Interviewer: A lone tyrosine sits among lysines and arginines at this site on the addiction module toxin RelE, from Campylobacterota.

The target's sequence is: MKFQVVEKLLYKKAYKKLSKQYKHIDNDIDNFLNSISSKEDLGTELKSNIFKTRIKNSDKNKGKSAGYRLISYLAIVNNELQLLYIYDKSKLENLTEKEIDNLILQKID

The starting minibinder, 83 residues long, is: NETEEERIFRLILRLADRLDNIMDEIEDAFDEIEEETEEVERLRERNARIEEKYSNIAEMNAAQLREAIREVEVLLRDVRAAQ

The predicted pose of the binder on its target:
Amino acid sequence: MKFQVVEKLLYKKAYKKLSKQYKHIDNDIDNFLNSISSKEDLGTELKSNIFKTRIKNSDKNKGKSAGYRLISYLAIVNNELQLLYIYDKSKLENLTEKEIDNLILQKID
Amino acid sequence: NETEEERIFRLILRLADRLDNIMDEIEDAFDEIEEETEEVERLRERNARIEEKYSNIAEMNAAQLREAIREVEVLLRDVRAAQ
Repeated sequence: MKFQVVEKLLYKKAYKKLSKQYKHIDNDIDNFLNSISSKEDLGTELKSNIFKTRIKNSDKNKGKSAGYRLISYLAIVNNELQLLYIYDKSKLENLTEKEIDNLILQKID
Repeated sequence: NETEEERIFRLILRLADRLDNIMDEIEDAFDEIEEETEEVERLRERNARIEEKYSNIAEMNAAQLREAIREVEVLLRDVRAAQ
């Protein structure tokens, strides 16, 4: 099953900030997006059809707890994967409650 | 203005993300342990029970998520102390 990828505004802003710091983020994210073949490839379901994907940050020499976290919504009716937010886990010990709240306010349908 | 349902949903998503991230940190903390003592083995058994208990994060409510977070924070502390 192939999904049409739709990038939401908060994702684009977050991605742009990360791309200024991490040289290989384009390859890291593109490799993941091109590898998606099923719902199971999206990672942990945090809530109905909202997924968190762990993506290795190839600019860092660390384990899964330090890579990127991609928050996405699978809009099954439209066969769309909506990219809602992305962050680098290693820079934020915990995603702040304010950042998550902003993400949710931007996009839950 | 945000409805109460939207506030609850937002809280649940935040807690679910946090729980999942802490479980990742526990895995990394175990990976840094050099010696497999009886204490470490008991910690791995605790983690296995926690992973089974919380295997479907998407179905958990806020109270369940808060309790799970407390439990995994204690485990993370204990695993880091065993390094």

How should we read the comparisons?

Designer: All structures and outcomes here are model predictions, so experiments might show something different. Each mutant is built on the running best, initially the starting design, and compared with it. The positions we discuss lie in the binder's first helix unless I place them in a loop.

Interviewer: What happens with D17→Q + M60→Y?

Designer: Binder D17 forms a salt bridge with target K52 and a hydrogen bond with Y87, that lone tyrosine. M60, in a binder loop, grazes target K47. The mutant ranks far lower. The model cannot place it reliably, so neither mutation can be singled out.

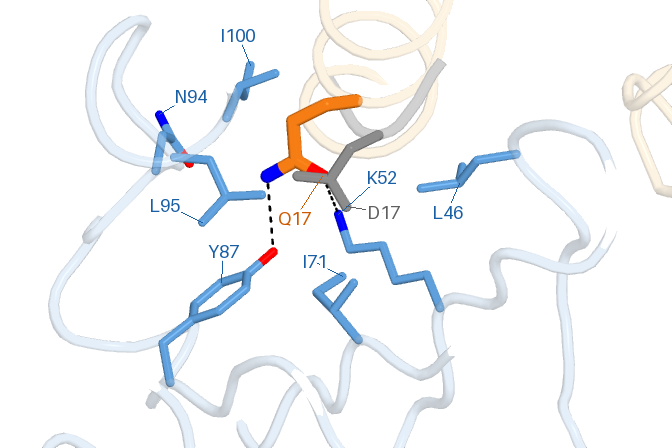
D17→Q, with the old side chain gray, the new one orange and target residues, including K52 and Y87, blue. The close-ups each come from a single predicted structure, whose polar contacts are dashed; the discussion ignores those that don't recur across predictions.

Interviewer: And D17→M alone?

Designer: Replacing that same aspartate beside target K52 and Y87 is predicted to boost binding, and this becomes the running best. M17 lies against target L46, I71 and L95, while binder D24 gains a salt bridge to K52. Methionine probably adds hydrophobic packing while another acid serves the lysine.

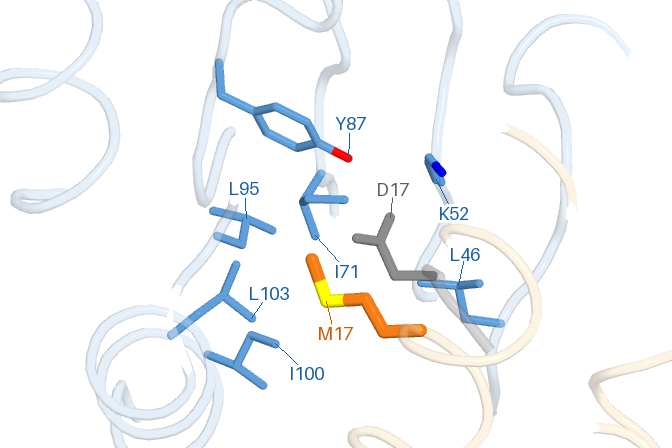
D17→M among target L46, K52, I71, Y87 and L95.

Interviewer: What about E27→D?

Designer: Binder E27 pairs with target R54. The ranking hardly moves, so the mutation is not kept. Aspartate makes the same salt bridge, suggesting that either length of acid can reach.

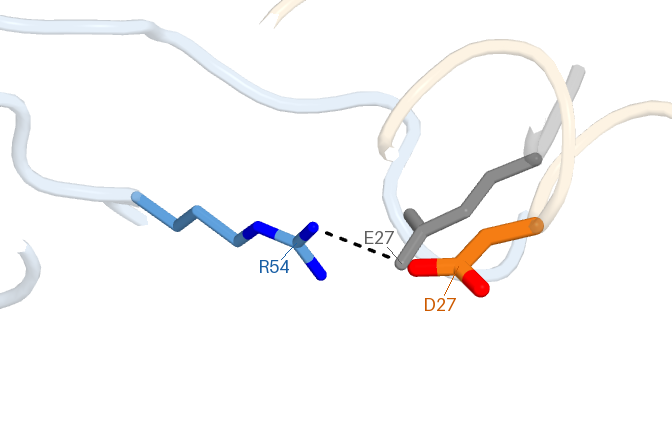
E27→D beside target R54.

Interviewer: How does M17→N + D28→M fare?

Designer: Binder M17 touches target L46, I71 and L95, and D28 pairs with target K89. Predicted binding is about the same, and the running best stands. N17 hydrogen-bonds to target K52, which loses its bridge to binder D24, while M28 rests on target S65 and K89. A loss at one position may offset a gain at the other.

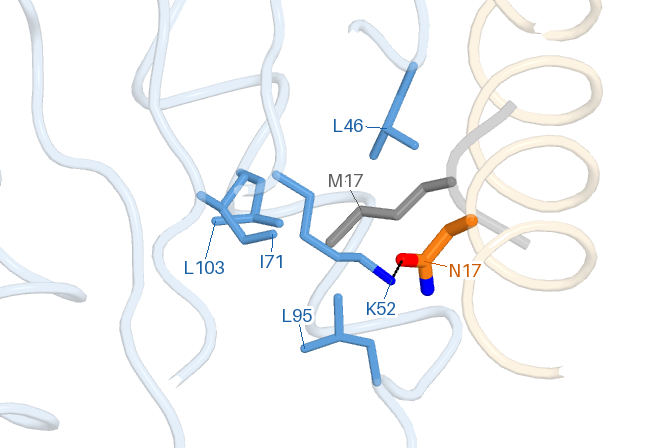
M17→N with target L46, K52, I71 and L95.

Interviewer: What does A16→I + A58→L do?

Designer: Binder A16 sits against target L46. A58, in the binder's loop, touches target E45 and has a backbone hydrogen bond with K47. By the model, this mutant is far less likely to bind. No dependable pose emerges; perhaps one or both alanines occupy spaces too tight for bulkier groups.

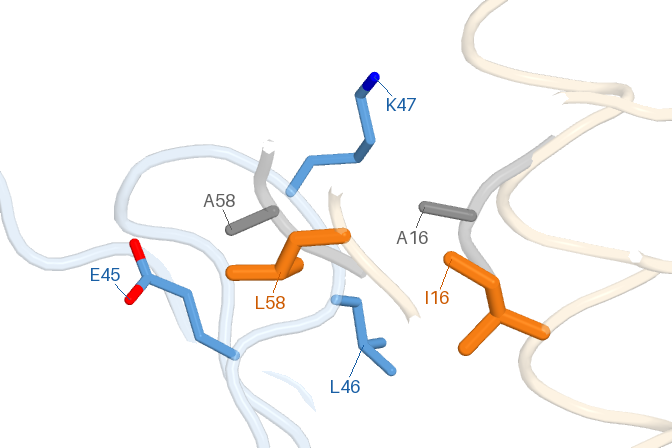
A16→I + A58→L near target E45, L46 and K47.

Interviewer: And F9→E + A58→S?

Designer: Binder F9 covers target K47 and I50, while A58 meets target E45 and K47. The rank is essentially unchanged, and neither mutation carries forward. E9 finds no lasting partner, S58 stays against E45 and K47, and binder R10 picks up target D101. The ring seems dispensable in this pairing, and serine apparently fits at 58.

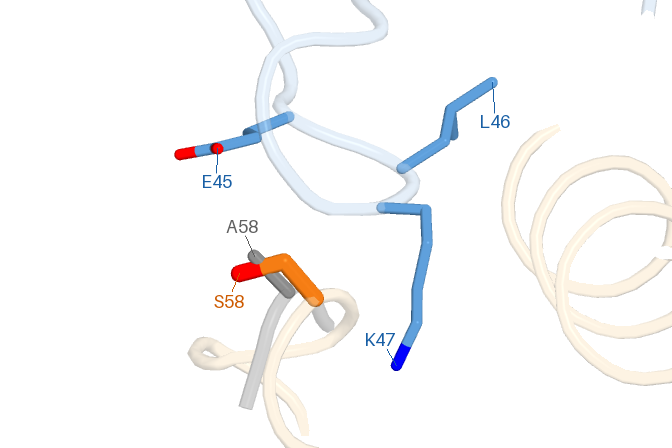
A58→S alongside target E45, L46 and K47.

Interviewer: What comes of R10→M + D31→S?

Designer: Binder R10 leans on target I104, and D31 just brushes target S65. The pair is predicted to diminish binding. M10 touches target D101 and I104, while S31 has no stable contact. These contacts do not explain the drop.

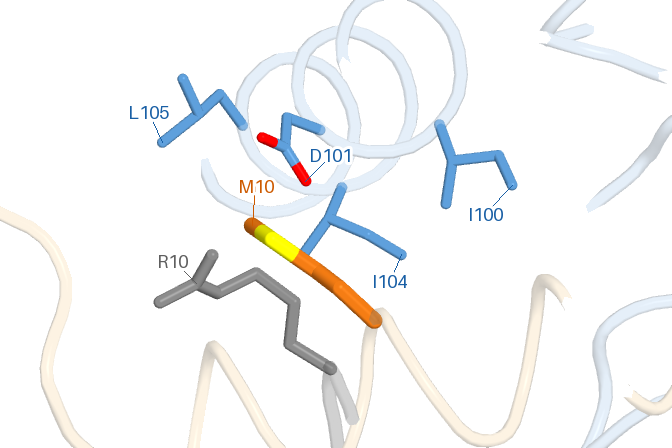
R10→M near target I100, D101, I104 and L105.

Interviewer: How about N21→Q?

Designer: Binder N21 hydrogen-bonds to target K52 and Y87. Glutamine ranks lower. It only skims target K52 and L92, so the extra carbon probably carries the amide out of position for those bonds.

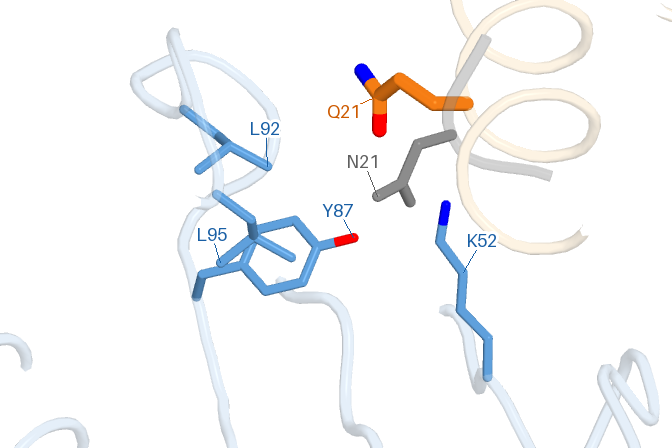
N21→Q with target K52, Y87, L92 and L95.

Interviewer: And R14→K?

Designer: Binder R14 touches target I100 and forms a salt bridge with D101. The model finds the lysine version less likely to bind. Yet K14 keeps both contacts and adds a bridge to target E97, while binder M17 shifts from target I71 to I100. The contacts offer no clear cause, and an added salt bridge evidently guarantees nothing.

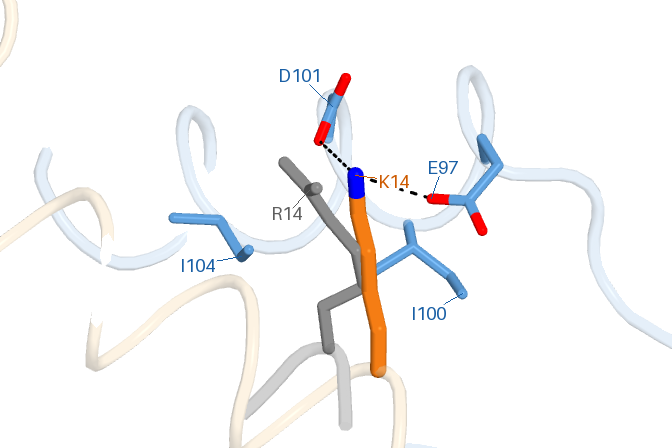
R14→K facing target E97, I100 and D101.

Interviewer: Where does E25→Y + A58→L land?

Designer: Binder E25 scarcely reaches target K89, and A58 adjoins target E45 and K47. This ranks far lower, with no trustworthy placement on the target. Both mutants carrying L58 fall sharply, which points to crowding there, although neither isolates it.

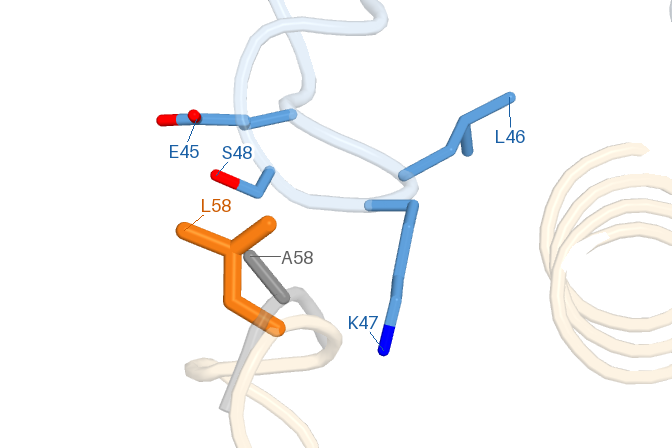
A58→L beside target E45, L46, K47 and S48.

Interviewer: What about L13→I + A58→E?

Designer: Binder L13 nestles against target L46, I50 and I104, and A58 again borders target E45 and K47. Predicted binding diminishes. I13 exchanges target L46 for K47, binder D20 also loses L46, and E58 brings its negative charge near target E45. Altered packing, repulsion or both could be responsible.

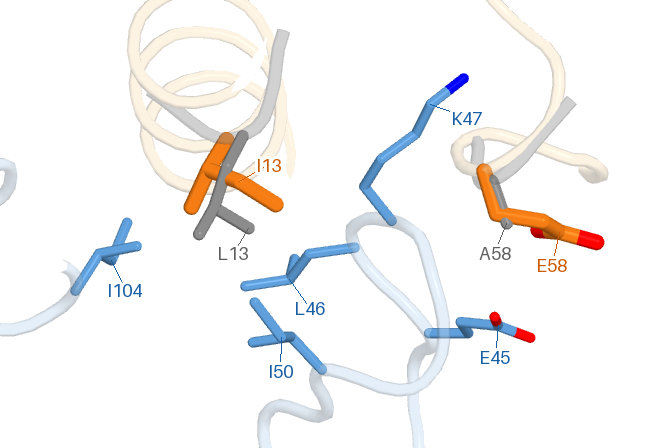
L13→I + A58→E with target E45, L46, K47, I50 and I104.

Interviewer: What happens with I12→E + E25→D?

Designer: Binder I12 rests on target K47, and E25 has only a glancing contact with target K89. This mutant ranks higher, so both mutations join M17 in the running best. E12 keeps the packing and adds a salt bridge to K47. D25 bridges to K89, despite lying near the target's acidic E93. Matching these lysines with acids plausibly helps, though the contributions cannot be separated.

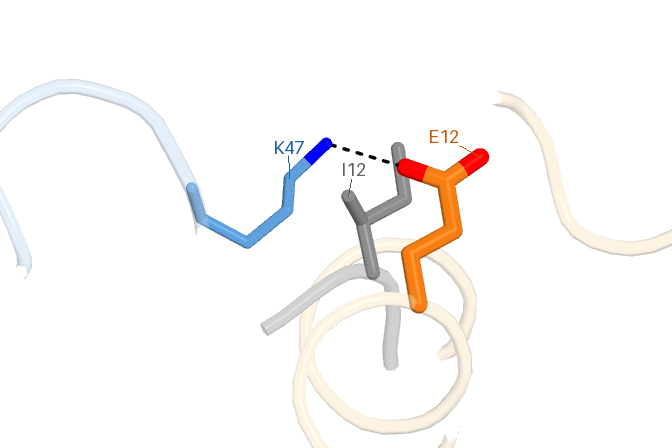
I12→E next to target K47.

Interviewer: And D24→K + I57→W?

Designer: Binder D24 forms salt bridges with target K52, R54 and R69. I57, in the binder's loop, lightly touches target T44, E45 and L46. The pair is predicted to diminish binding greatly, and its pose is uncertain. Lysine would put positive charge into a positive cluster, and tryptophan may also be hard to accommodate.

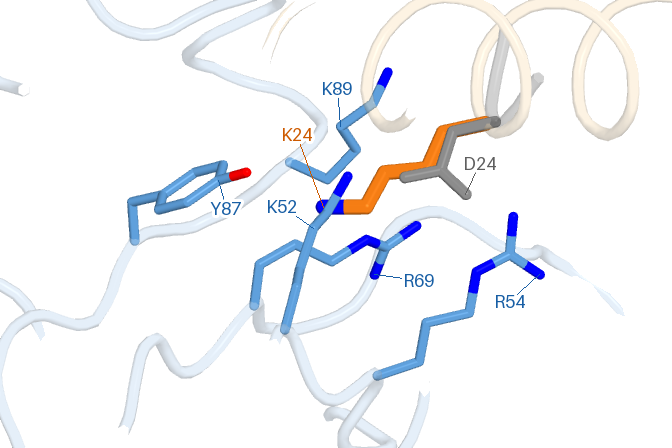
D24→K laid onto the earlier design's pose, with target K52, R54 and R69.

Interviewer: How does A16→M + D20→M compare?

Designer: Binder A16 and D20 both contact target L46, and D20 also touches target T44 and pairs with K52. The mutant ranks much lower, and the model settles on no convincing arrangement. Added bulk at 16 or lost charge at 20 could account for that.

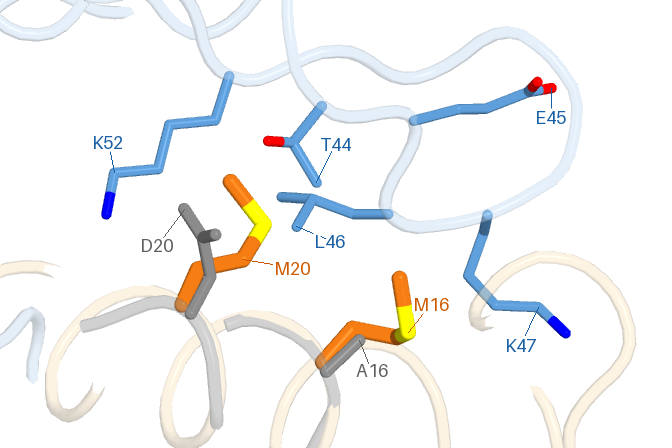
A16→M + D20→M laid onto the earlier design's pose, near target T44, L46 and K52.

Interviewer: What of R18→Q + N21→V?

Designer: Binder R18 grazes target N94, while N21 now hydrogen-bonds to target K52 and N94. Binding is less likely, by the model. Q18 has no consistent partner, V21 merely touches N94, and binder L13 and M17 lose target L46. Valine's side chain cannot hydrogen-bond, so this may echo the loss with glutamine at 21, though the mutation at 18 could contribute.

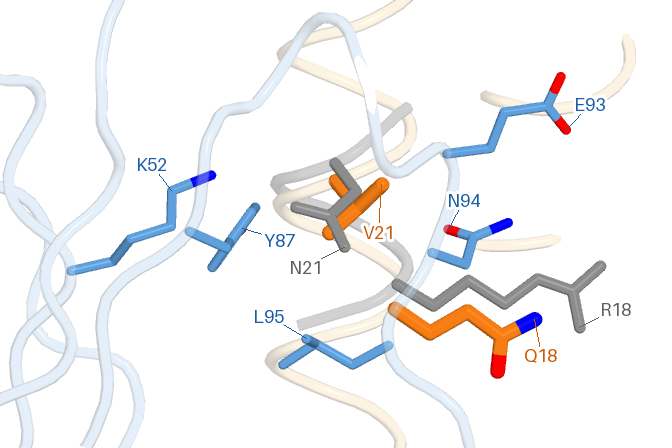
R18→Q + N21→V around target K52, Y87 and N94.

Interviewer: And E27→D + D28→M together?

Designer: Binder E27 pairs with target R54, and D28 now hydrogen-bonds to target S65. The combination is predicted to boost binding and becomes the running best. D27 keeps the bridge and also packs against R54, while M28 spreads over target S65, A66 and K89. Since E27→D alone makes little difference, methionine's packing may matter more, but that comparison uses an earlier background.

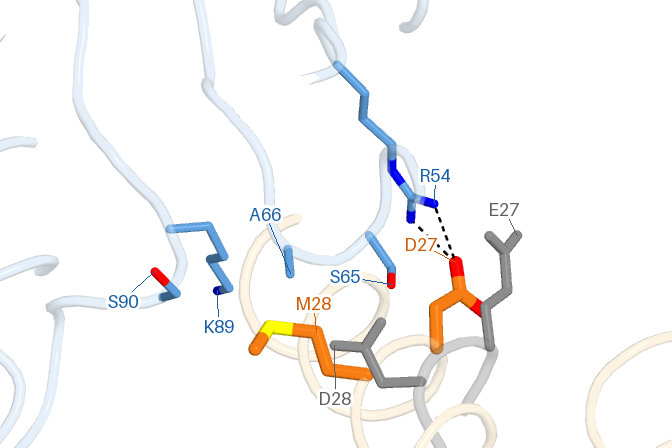
E27→D + D28→M with target R54, S65, A66 and K89.

Interviewer: What does D24→Y do?

Designer: Binder D24 still bridges to target K52, R54 and R69, and also touches K89. Tyrosine ranks far lower. It lies against target R54 and S65 and hydrogen-bonds to the backbone of K64 and S65, while binder D27 loses its hold on R54. These new contacts apparently cannot replace a negative charge in the cluster.

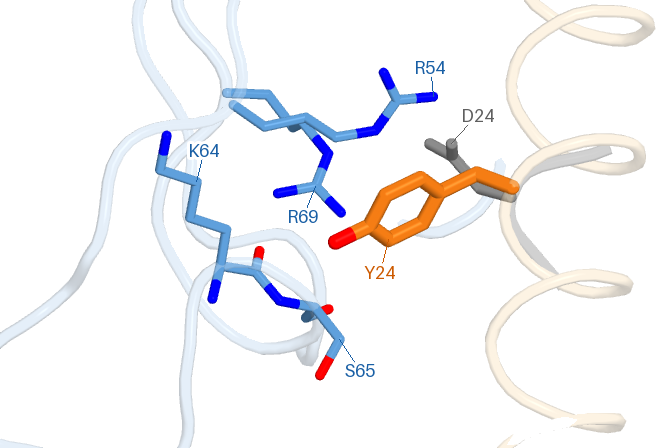
D24→Y, with the old binder laid onto the new pose, near target R54, K64, S65 and R69.

Interviewer: And D24→S?

Designer: Serine replaces the same aspartate amid target K52, R54 and R69. The model makes this mutant much less likely to bind. S24 hydrogen-bonds to target R69 and touches K89, but its salt bridges are gone. With small and large neutral residues both falling sharply, charge is the likelier explanation than size.

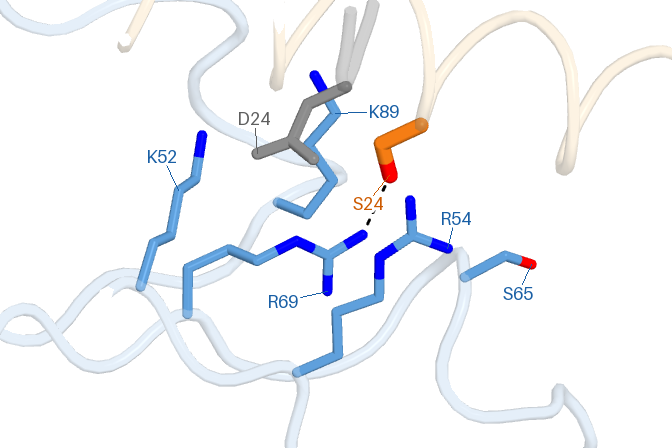
D24→S among target K52, R54, R69 and K89.

Interviewer: What about I57→G?

Designer: Binder I57 makes only faint contact with target T44, E45 and L46. Glycine is predicted to diminish binding sharply. G57 holds no steady contact, and binder L13 and M17 actually regain target L46, so the interface hardly explains the fall. Isoleucine may support the binder's own loop, which glycine could loosen.

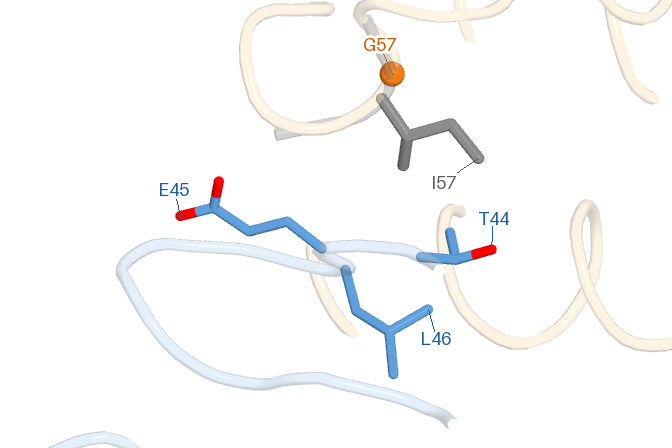
I57→G beside target T44, E45 and L46.

Interviewer: Which design comes out best overall?

Designer: The one carrying I12→E + D17→M + E25→D + E27→D + D28→M. It ranks far higher than the start, and its interface is predicted with confidence.

Its sequence is: NETEEERIFRLELRLAMRLDNIMDDIDMAFDEIEEETEEVERLRERNARIEEKYSNIAEMNAAQLREAIREVEVLLRDVRAAQ

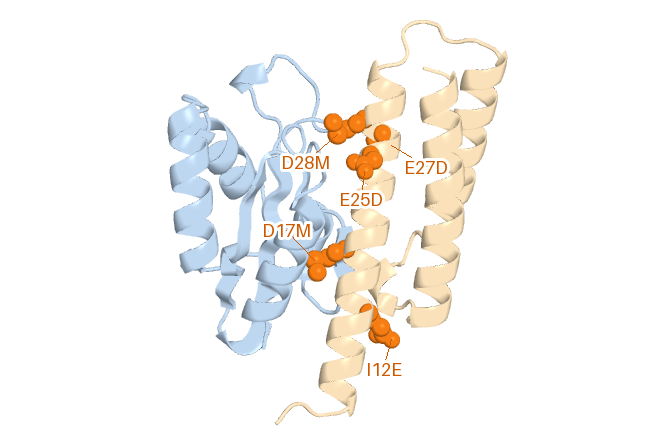
The whole final complex, with the target pale blue, the binder pale orange and side chains that differ from the start as orange spheres.

Interviewer: So what does this target want from a binder?

Designer: The predictions favor a helix that presents acids to the target's basic residues. The clearest case is binder D24, facing target K52, R54 and R69. Around it, binder D20, D27, D25 and E12 pair with target K52, R54, K89 and K47 respectively, though the value of each charge is not isolated.

They also favor hydrophobic packing from binder M17 and, on evidence from paired mutations, L13 and M28. The partners of M17 vary between models: in the final complex they are target D101 and L105. On the binder, asparagine is preferred at 21, where it hydrogen-bonds to target K52, and arginine over lysine at 14.

The predictions argue against neutral or positive residues at binder position 24 and glycine at 57. More tentatively, they favor keeping 16 and 58 small, and keeping negative charge at 58 away from target E45.